# Substitutions in an antibody Fv modelled against an E2 ubiquitin-conjugating enzyme

The target was an E2 ubiquitin-conjugating enzyme from Opisthokonta, possibly a single domain of it. The site spanned a β-sheet, its adjoining loops and a C-terminal helix.

Target sequence: SLLPVRKLQEDPPAGVSGAPSENNIMVWNAVIFGPEGTPFEDGTFKLIVEFTEEYPNKPPTVRFVSKMFHPNVYADGSICLDILQNRWSPTYDVSSILTSIQSLLDEPNPNSPANSQAAQLYQENKREYEKRVSAIVEQSWRDS

Starting Fv: VH: EVQLVESGGGLVQPGGSLRLSCAASGFEFDSYKEVWVRQAPGKGLEWVAFIISDLGLTYYADTMKGRFTISRDNSKNTLYLQMNSLRAEDTAVYYCTRRLEEPPAFAVWGQGTLVTVSS VL: DIQMTQSPSSLSASVGDRVTITCSASSSSYSLYWYQQKPGKSPKPWIYRTDYLHSGVPSRFSGSGSGTDFTLTISSLQPEDFATYYCQHRSYSSNTFGQGTKVEIK

Predicted starting complex, target first:
Amino acid sequence: SLLPVRKLQEDPPAGVSGAPSENNIMVWNAVIFGPEGTPFEDGTFKLIVEFTEEYPNKPPTVRFVSKMFHPNVYADGSICLDILQNRWSPTYDVSSILTSIQSLLDEPNPNSPANSQAAQLYQENKREYEKRVSAIVEQSWRDS
Amino acid sequence: EVQLVESGGGLVQPGGSLRLSCAASGFEFDSYKEVWVRQAPGKGLEWVAFIISDLGLTYYADTMKGRFTISRDNSKNTLYLQMNSLRAEDTAVYYCTRRLEEPPAFAVWGQGTLVTVSS
Amino acid sequence: DIQMTQSPSSLSASVGDRVTITCSASSSSYSLYWYQQKPGKSPKPWIYRTDYLHSGVPSRFSGSGSGTDFTLTISSLQPEDFATYYCQHRSYSSNTFGQGTKVEIK
């Protein structure tokens, strides 16, 4: 049960990080930084990762706490991503989960729309999409 | 009216150590990102280290790796920079800066504290 | 770390002149930040995310650019604009500054 804590803290992947909460080792505070060269750049997006005793046989639950504007992220922060659902594998660790979500920020999946407005802007009006993303990047710097 | 005040600078011999402090007043204890930036006399700005206070994560410029340690004492709302194995090229004014709740960026800077490394 | 190269390193211009400072990144950046620093003072945030002016920054300043090339422009130089200007790239693991451009008023 300590494996996720030691691995992520010792050798974090580029642009993601996380640590257990003070009060509960099964609940992590995580951060995904926006990928360089994308509208999400320098964004600092907080997430909560909740493990159960069934981990790694079942995926943890993962949601954004930071406000997000992305085709595959629901209004409540939950994420439409196959590796957290029907494509979960016990070989995936927290590091791979967070890096997959980071990659999703730059490469939205058009087949899994969770935010129809973001999905529409992404495909039809990139300038407005990037303006909306820039606003939530700035919002991510506020500790709300 | 957030203010940052650096202290702990001074004259030190090569190979010596110093601990710099940055005390915050007039404000918020929940700073997301706090950075040490230095400026050698007559030279430009160079980032040294930063900490992401929510997670306790630390990052260092490549040239500082292994010699400097950034840390924070949340109860005192104070940021520290422990500098070891000091070299002449570490001579600089050291600033702390932090991101405010108001966008967009590092809007609050301290006045700086001078570190001089000389025989 | 990404390298930021500013040009020119210094310049001298008359009041009323249009001044342009460039900042080139060694790899692609989505946006850039600019700071103004006067002698003996700490730096002030000036322009954020390439083209947004910080509060209190006069409208004669503007920023532009994308990819590896960014500019800060002063449309009509004023005596109070004497300062050194720094560009900055930010990422998850670095906060790299350019070497600075000193602007002197004739």
């Amino acid at each position: 049960s300590l494996l996720p804590v030691r691995k992520l803290q010792e050798d974090p992947p580029a642009g993601v990080s996380g640590a257990p909460s003070e009060n509960n080792i099964m609940v992590w505070n995580a951060v995904i930084f926006g990928p360089e060269g994308t509208p999400f750049e320098d964004g600092t997006f907080k997430l909560i990762v909740e493990f159960t005793e069934e981990y790694p046989n079942k995926p943890p639950t993962v949601r954004f706490v930071s406000k997000m504007f992305h085709p595959n992220v629901y209004a409540d922060g939950s994420i439409c991503l196959d590796i957290l659902q029907n494509r979960w594998s016990p070989t995936y660790d927290v590091s791979s989960i967070l890096t997959s979500i980071q990659s999703l920020l730059d490469e939205p999946n058009p087949n899994s729309p969770a935010n129809s407005q973001a999905a529409q802007l992404y495909q039809e009006n990139k300038r407005e999409y990037e303006k909306r993303v820039s606003a939530i990047v700035e919002q991510s710097w506020r500790d709300s | 009216e957030v203010q940052l005040v650096e202290s702990g600078g001074g004259l030190v011999q090569p190979g010596g150590s110093l601990r710099l402090s940055c005390a915050a007043s007039g404000f918020e204890f929940d700073s997301y990102k706090e950075v040490w930036v230095r400026q050698a006399p007559g030279k430009g700005l160079e980032w040294v280290a930063f900490i992401i206070s929510d997670l306790g994560l630390t990052y260092y410029a490549d040239t500082m790796k292994g010699r400097f340690t950034i840390s924070r004492d949340n109860s005192k709302n104070t940021l520290y920079l422990q500098m070891n194995s000091l070299r002449a090229e570490d001579t600089a004014v050291y600033y702390c800066t932090r991101r405010l709740e108001e966008p967009p960026a590092f809007a609050v800077w301290g006045q700086g504290t001078l570190v001089t490394v000389s025989s | 770390d990404i390298q930021m190269t500013q040009s020119p390193s210094s310049l001298s211009a008359s009041v009323g002149d249009r001044v342009t400072i460039t900042c080139s990144a060694s790899s692609s950046s989505y946006s850039l930040y600019w700071y103004q620093q006067k002698p003996g003072k700490s730096p002030k945030p000036w322009i954020y995310r390439t083209d947004y002016l910080h509060s209190g920054v006069p409208s004669r300043f503007s920023g532009s650019g994308s990819g590896t090339d960014f500019t800060l422009t002063i449309s009509s130089l004023q005596p109070e604009d004497f300062a050194t200007y720094y560009c900055q790239h930010r990422s998850y693991s670095s906060n790299t500054f350019g070497q600075g451009t000193k602007v002197e008023i004739k």

The prefixes H: and L: mark the antibody's heavy and light chains, each numbered sequentially, and unprefixed residues belong to the target. All structures and binding effects were computed, and none was measured experimentally. Each trial was compared with the parent sequence, the best design up to that point.

## Trial 1: H:D54A and L:Y92I

In CDR-H2, H:Asp54 formed a salt bridge with Lys46 but lay near the like-charged Asp143. In CDR-L3, L:Tyr92 rested on Ala14, Gly15 and Phe33. Replacing them with alanine and isoleucine was predicted to impair binding severely. No reliable pose emerged, and the loss could not be assigned to either substitution.

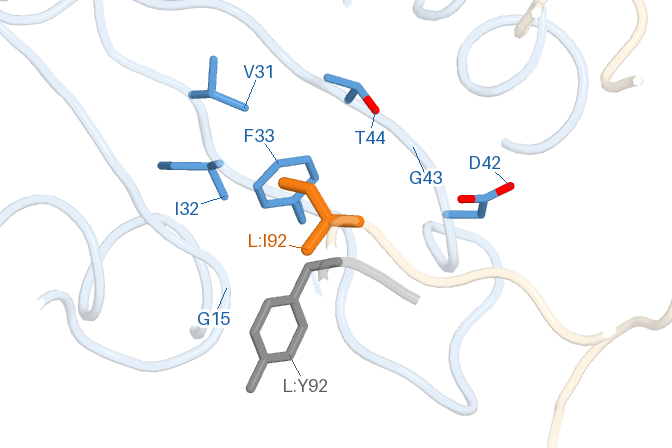
L:Y92I is overlaid on the parent pose near Gly15, Phe33 and Asp42, with the old side chain gray, the new one orange and target residues blue. In every panel, a dashed line is a polar contact in that particular model; the discussion ignores those that don't recur across predictions.

## Trial 2: H:P104A and L:Y92F

Alanine replaced H:Pro104, which lay against Trp141 from CDR-H3, while phenylalanine replaced L:Tyr92 over Ala14, Gly15 and Phe33. Computed binding was essentially unchanged, and the parent was kept. Both new residues preserved the old contacts, suggesting that neither the proline ring nor the tyrosine hydroxyl was essential.

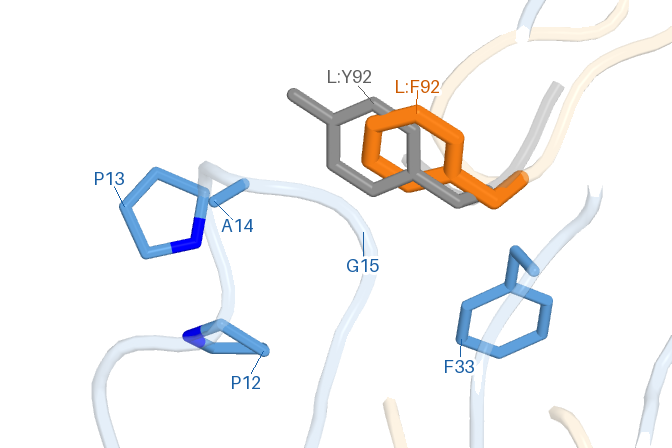
L:Y92F is shown with Ala14, Gly15 and Phe33.

## Trial 3: L:R90N

L:Arg90 in CDR-L3 packed against Asp42 and formed a salt bridge with it. Asparagine here was predicted to improve binding, and the variant became the parent sequence.

L:Asn90 only grazed Asp42, but new hydrogen bonds joined L:Ser31 to Glu41 and L:His89 to Glu36. L:Arg49 exchanged its bonds to the Pro39 and Glu41 backbone for a salt bridge with Glu138. Removing the long arginine may have let the light chain settle differently, outweighing the lost ion pair.

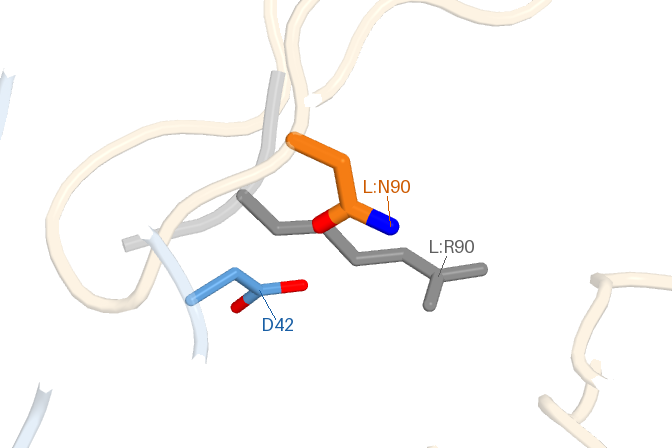
L:R90N is shown with Asp42.

## Trial 4: H:L57K

H:Leu57 in CDR-H2 leaned on Phe33. Lysine in its place was predicted to destabilize the complex greatly and was discarded. The variant had no dependable pose, so the cause was uncertain, but a charge may have been poorly tolerated beside this nonpolar patch.

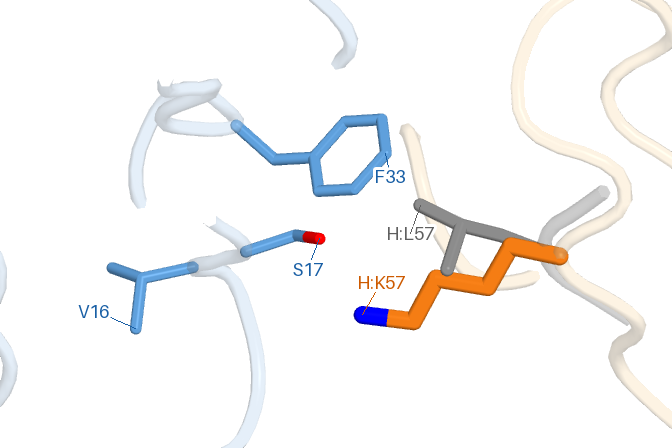
H:L57K is overlaid on the parent pose beside Val16, Ser17 and Phe33.

## Trial 5: H:E102G

H:Glu102 in CDR-H3 formed a salt bridge with Arg142. With glycine there, the predicted effect was neutral, and the parent stood. H:Gly102 merely brushed Trp141 and Arg142, and both the H:Pro104 packing and the L:Arg49 salt bridge disappeared. However, H:Tyr32 gained packing and a hydrogen bond at Thr44, and L:Arg49 regained the Pro39 backbone, which perhaps compensated.

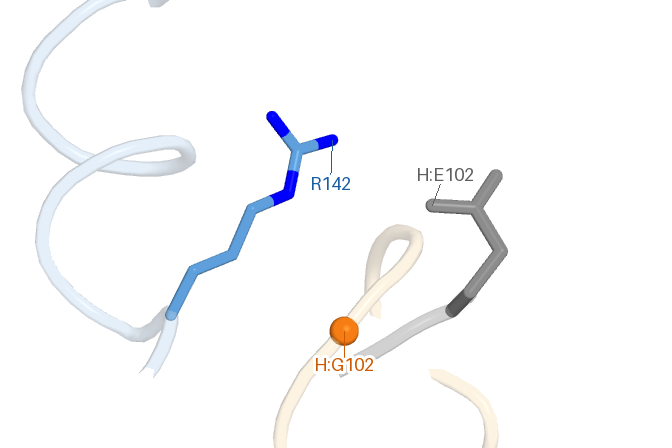
H:E102G is shown with Arg142, the parent overlaid on the new pose.

## Trial 6: L:S28G and L:S31D

In CDR-L1, L:Ser28 lightly touched Gly37 and Glu41, while L:Ser31 hydrogen-bonded to Glu41, partly through backbone. With glycine and aspartate at these positions, computed binding went down sharply, and the pair was dropped.

The Fv adopted a different pose, with L:Asp31 bonded to Tyr74 and L:Gly28 lacking a consistent partner. Repulsion between aspartate and the acidic Glu41–Asp42 stretch was a plausible cause, although added flexibility from glycine could also have contributed.

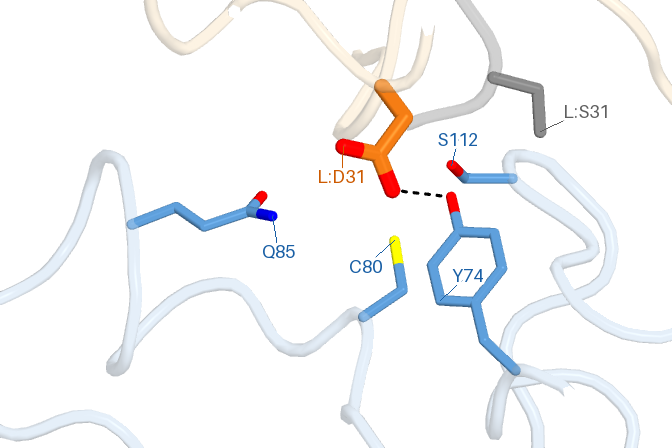
L:S31D is shown with Tyr74, Cys80, Gln85 and Ser112, the parent overlaid on the new pose.

## Trial 7: H:E101W

H:Glu101 in CDR-H3 lay against Arg142. Tryptophan made little difference to predicted binding and was not retained. It packed on the same arginine, suggesting that this contact did not require a negative charge and gained nothing from extra bulk.

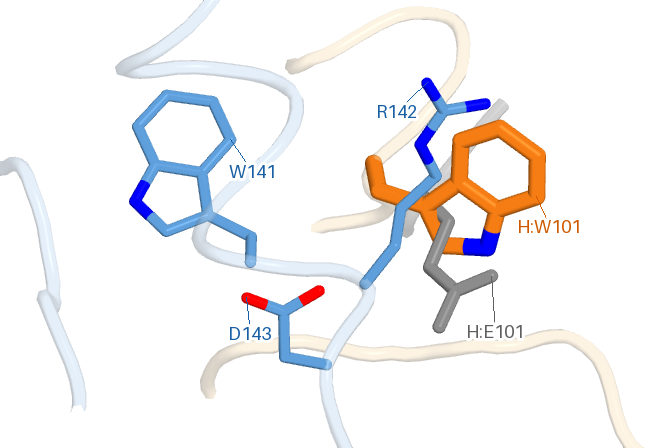
H:E101W is shown with Trp141, Arg142 and Asp143.

## Trial 8: L:Y92K

In this parent, L:Tyr92 contacted Gly15, Phe33 and Glu36. The predicted effect of lysine was negative, and it was rejected. L:Lys92 still reached Gly15 and Phe33 but not Glu36, while H:Leu57 left Phe33 and L:His89 lost its bond to Glu36. A long, charged side chain may have unsettled the neighbouring contacts.

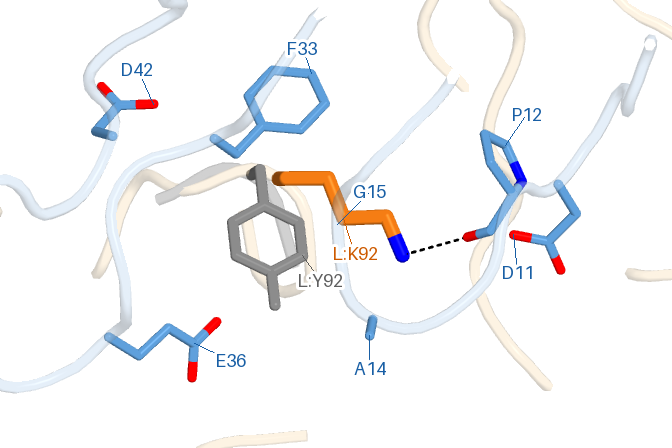
L:Y92K is shown with Gly15, Phe33, Glu36 and Asp42.

## Trial 9: H:L57V

H:Leu57, which packed against Phe33, was shortened to valine. Computed binding held roughly level, so leucine stayed. H:Val57 only skimmed Ser17 and Phe33, and L:Tyr92 picked up Ala14. Set beside the lysine result, this suggested that nonpolar character mattered more here than tight packing.

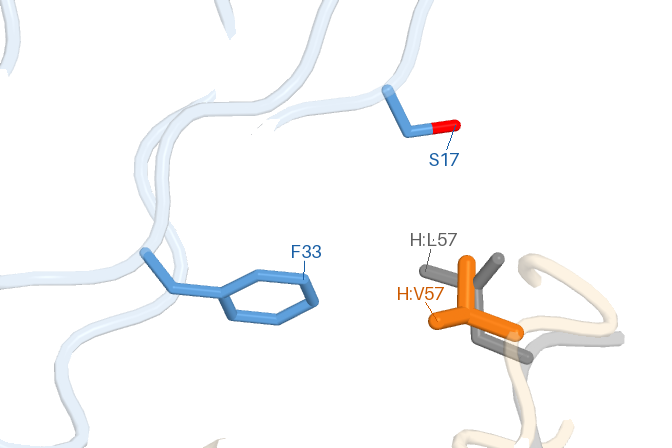
H:L57V is shown with Ser17 and Phe33.

## Trial 10: L:S31N and L:S93P

L:Ser31, hydrogen-bonded to Glu41, became asparagine, and L:Ser93, hydrogen-bonded to Glu36 from CDR-L3, became proline. The pair was predicted to stabilize the complex and was carried forward.

L:Asn31 kept only the backbone bond to Glu41, and L:Pro93 packed against Glu36. H:Tyr59 gained contact with Phe33 and H:Asp54 bonded to Ser144, although L:His89 left Glu41 and L:Ser91 lost its bond to Glu36. Proline may have stiffened the loop, but neither substitution was tested alone.

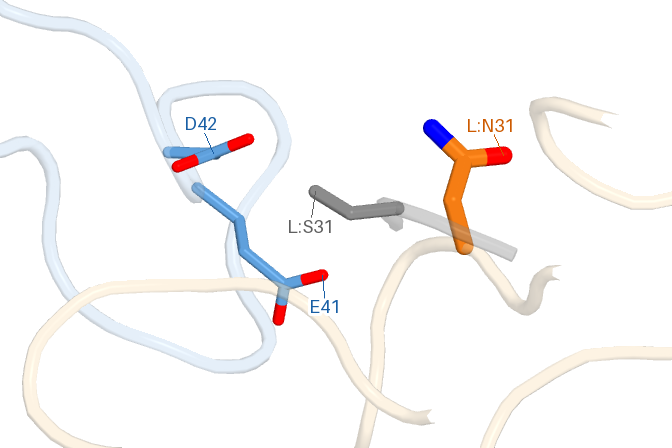
L:S31N is shown with Glu41 and Asp42.

## Trial 11: H:E102G

In the new parent, H:Glu102 had no persistent contact with the target. Glycine, introduced on this background, was predicted to impair binding and was not adopted.

H:Gly102 also lacked a partner. Elsewhere, the salt bridge between H:Lys33 and Asp42 broke and H:Asp54 moved from Ser144 toward Asp143, while L:Ser27 and L:Tyr33 gained hydrogen bonds. Local contacts did not explain the result. Glycine may have loosened CDR-H3, at a cost that depended on the surrounding sequence.

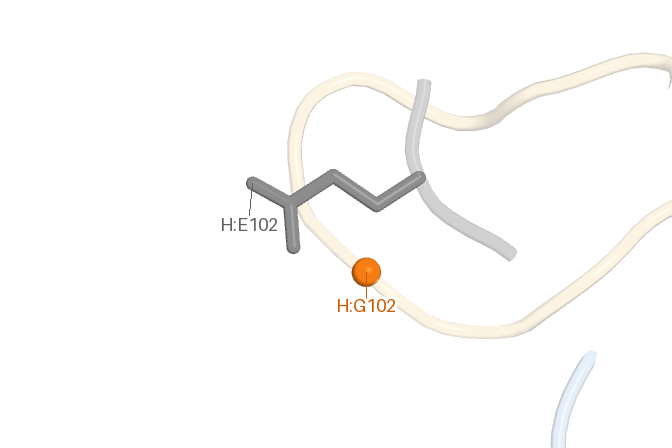
H:E102G is shown with no target residue close enough to be drawn.

## Trial 12: H:R99I

H:Arg99 in CDR-H3 formed a salt bridge with Asp42 and lay against Trp141. With isoleucine, computed binding went down steeply, and arginine was retained. H:Ile99 still packed on Trp141 but could not pair with Asp42, and H:Asp54 and L:Pro93 lost their contacts with Ser144 and Glu36, respectively. The positive charge probably mattered, since L:Arg90 was no longer there to partner Asp42.

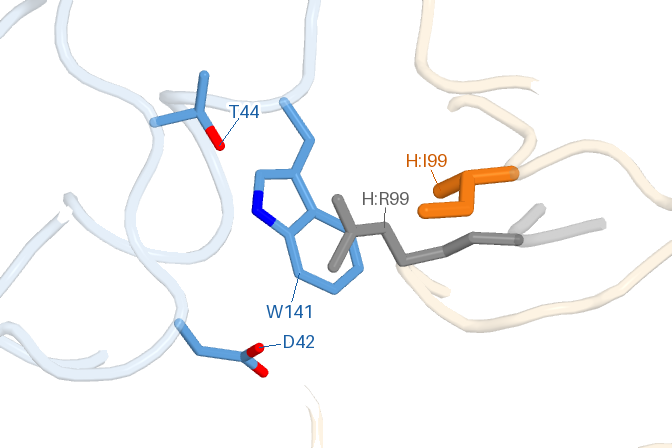
H:R99I is shown with Asp42, Thr44 and Trp141.

## Trial 13: H:D54E

H:Asp54 now packed on Ser144 and hydrogen-bonded to it. Lengthening it to glutamate had no appreciable predicted effect, and the parent was kept. H:Glu54 formed a salt bridge with Lys46, and H:Glu101 paired with Arg142. Repulsion from nearby Asp143 and the loss of Ser144 may have cancelled these gains.

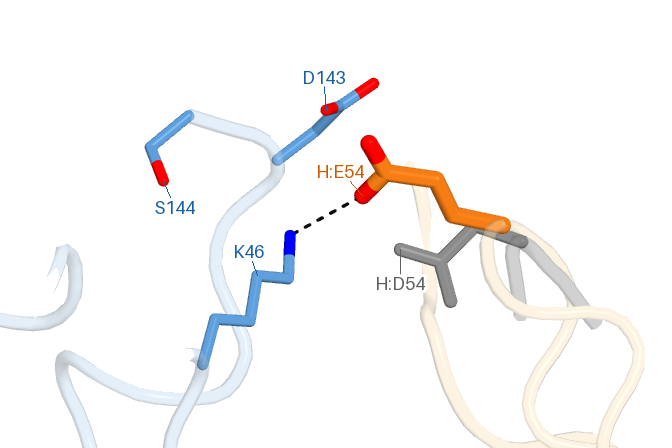
H:D54E is shown with Lys46, Asp143 and Ser144.

## Trial 14: H:D54S

The same aspartate, bonded to Ser144, was changed to serine. Computed binding again stayed about the same, leaving the parent in place. H:Ser54 hydrogen-bonded to Asp143 instead. The position apparently accepted several polar partners and did not need a charge.

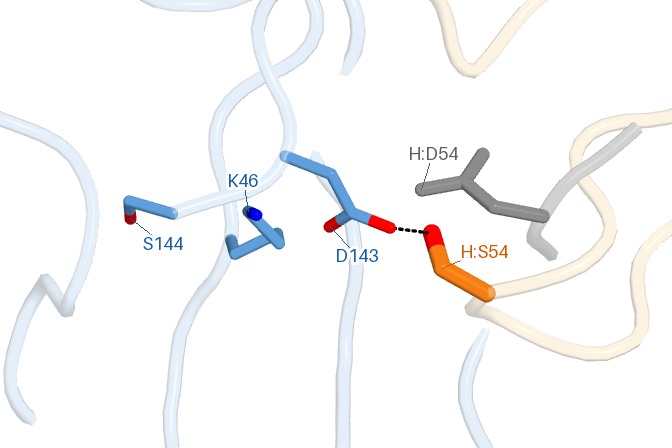
H:D54S is shown with Lys46, Asp143 and Ser144.

## Trial 15: H:L55Q

H:Leu55 in CDR-H2 sat against Val31 and Lys46 on the sheet. The predicted effect of glutamine was strongly negative, and it was discarded. No pose could be assigned with confidence. A polar amide probably suited the surface formed by valine and the lysine's aliphatic stem less well than leucine did.

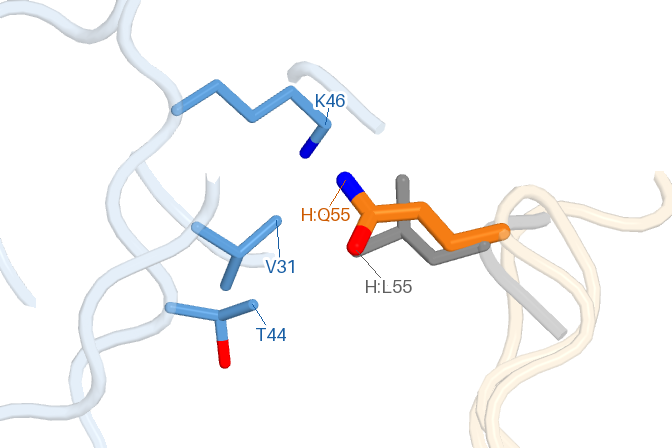
H:L55Q is overlaid on the parent pose beside Val31, Thr44 and Lys46.

## Trial 16: L:Y92G

L:Tyr92 covered Ala14, Gly15 and Phe33 and hydrogen-bonded to the Gly15 backbone. Removing its side chain was predicted to improve binding, and the substitution was kept.

L:Gly92 made only slight contact with Phe33 and Asp42. However, L:His89 packed on and bonded to Glu41, giving up its bond to Glu36, and L:Asn90 closed onto Asp42. H:Leu57 left Phe33, and H:Asp54 lost its bond to Ser144. Glycine may have let CDR-L3 sit closer to the acidic loop than the larger residues allowed.

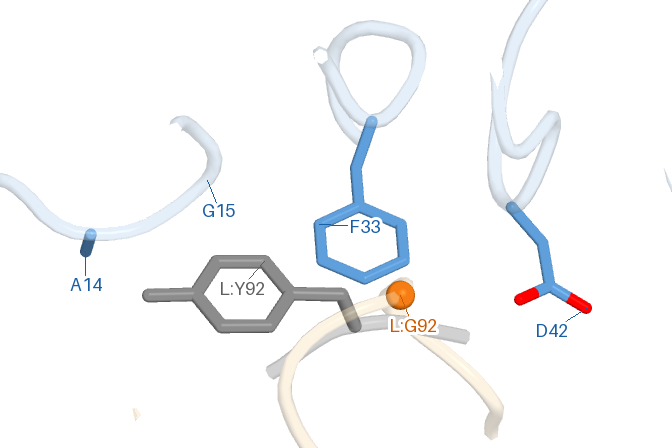
L:Y92G is shown with Ala14, Gly15, Phe33 and Asp42.

## The final design and the preferences of the site

The best design carried L:S31N, L:R90N, L:Y92G and L:S93P. Its computed binding was far above that of the starting Fv, and its interface was modelled with confidence.

Final Fv: VH: EVQLVESGGGLVQPGGSLRLSCAASGFEFDSYKEVWVRQAPGKGLEWVAFIISDLGLTYYADTMKGRFTISRDNSKNTLYLQMNSLRAEDTAVYYCTRRLEEPPAFAVWGQGTLVTVSS VL: DIQMTQSPSSLSASVGDRVTITCSASSSSYNLYWYQQKPGKSPKPWIYRTDYLHSGVPSRFSGSGSGTDFTLTISSLQPEDFATYYCQHNSGPSNTFGQGTKVEIK

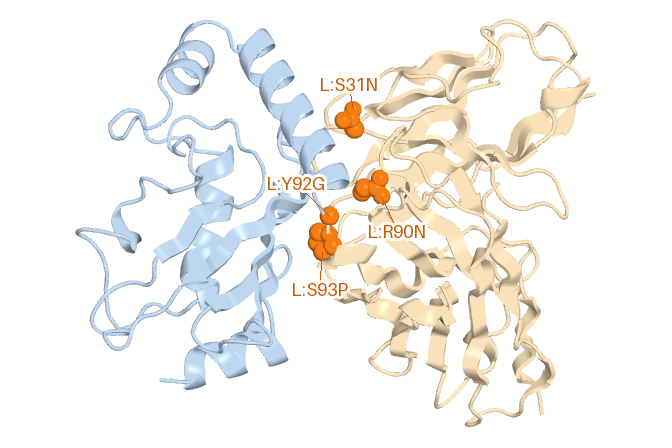
The final complex is shown with the target pale blue, the binder pale orange and the substituted side chains as orange spheres.

The predictions favored nonpolar residues against the sheet: leucine at H:55 on Lys46, and leucine or valine at H:57 near Val31 and Phe33. H:Ile52, H:Tyr59 and L:Pro93 covered Phe33. At the acidic loop, they favored arginine at H:99 opposite Asp42, asparagine at L:90, glycine at L:92, and L:Asn31 paired with L:Pro93. L:Tyr30, never varied, lay along Gly37, Thr38, Pro39 and Glu41 and bonded to Glu130.

On the helix, H:Tyr32, H:Glu101 and H:Pro104 packed on Trp141, while L:Arg49 and H:Glu102 paired with Glu138 and Arg142. Positions H:54, H:101 and H:104 tolerated the alternatives described as neutral, without predicted gain.

The predictions disfavored glutamine at H:55, lysine at H:57 or L:92, loss of the H:99 charge and, depending on background, glycine at H:102. Aspartate at L:31 with glycine at L:28, and alanine at H:54 with isoleucine at L:92, were disfavored as pairs. Overall, the models favored a hydrophobic CDR-H2 contact, a cation at Asp42 and compact CDR-L3 residues beside the acidic loop.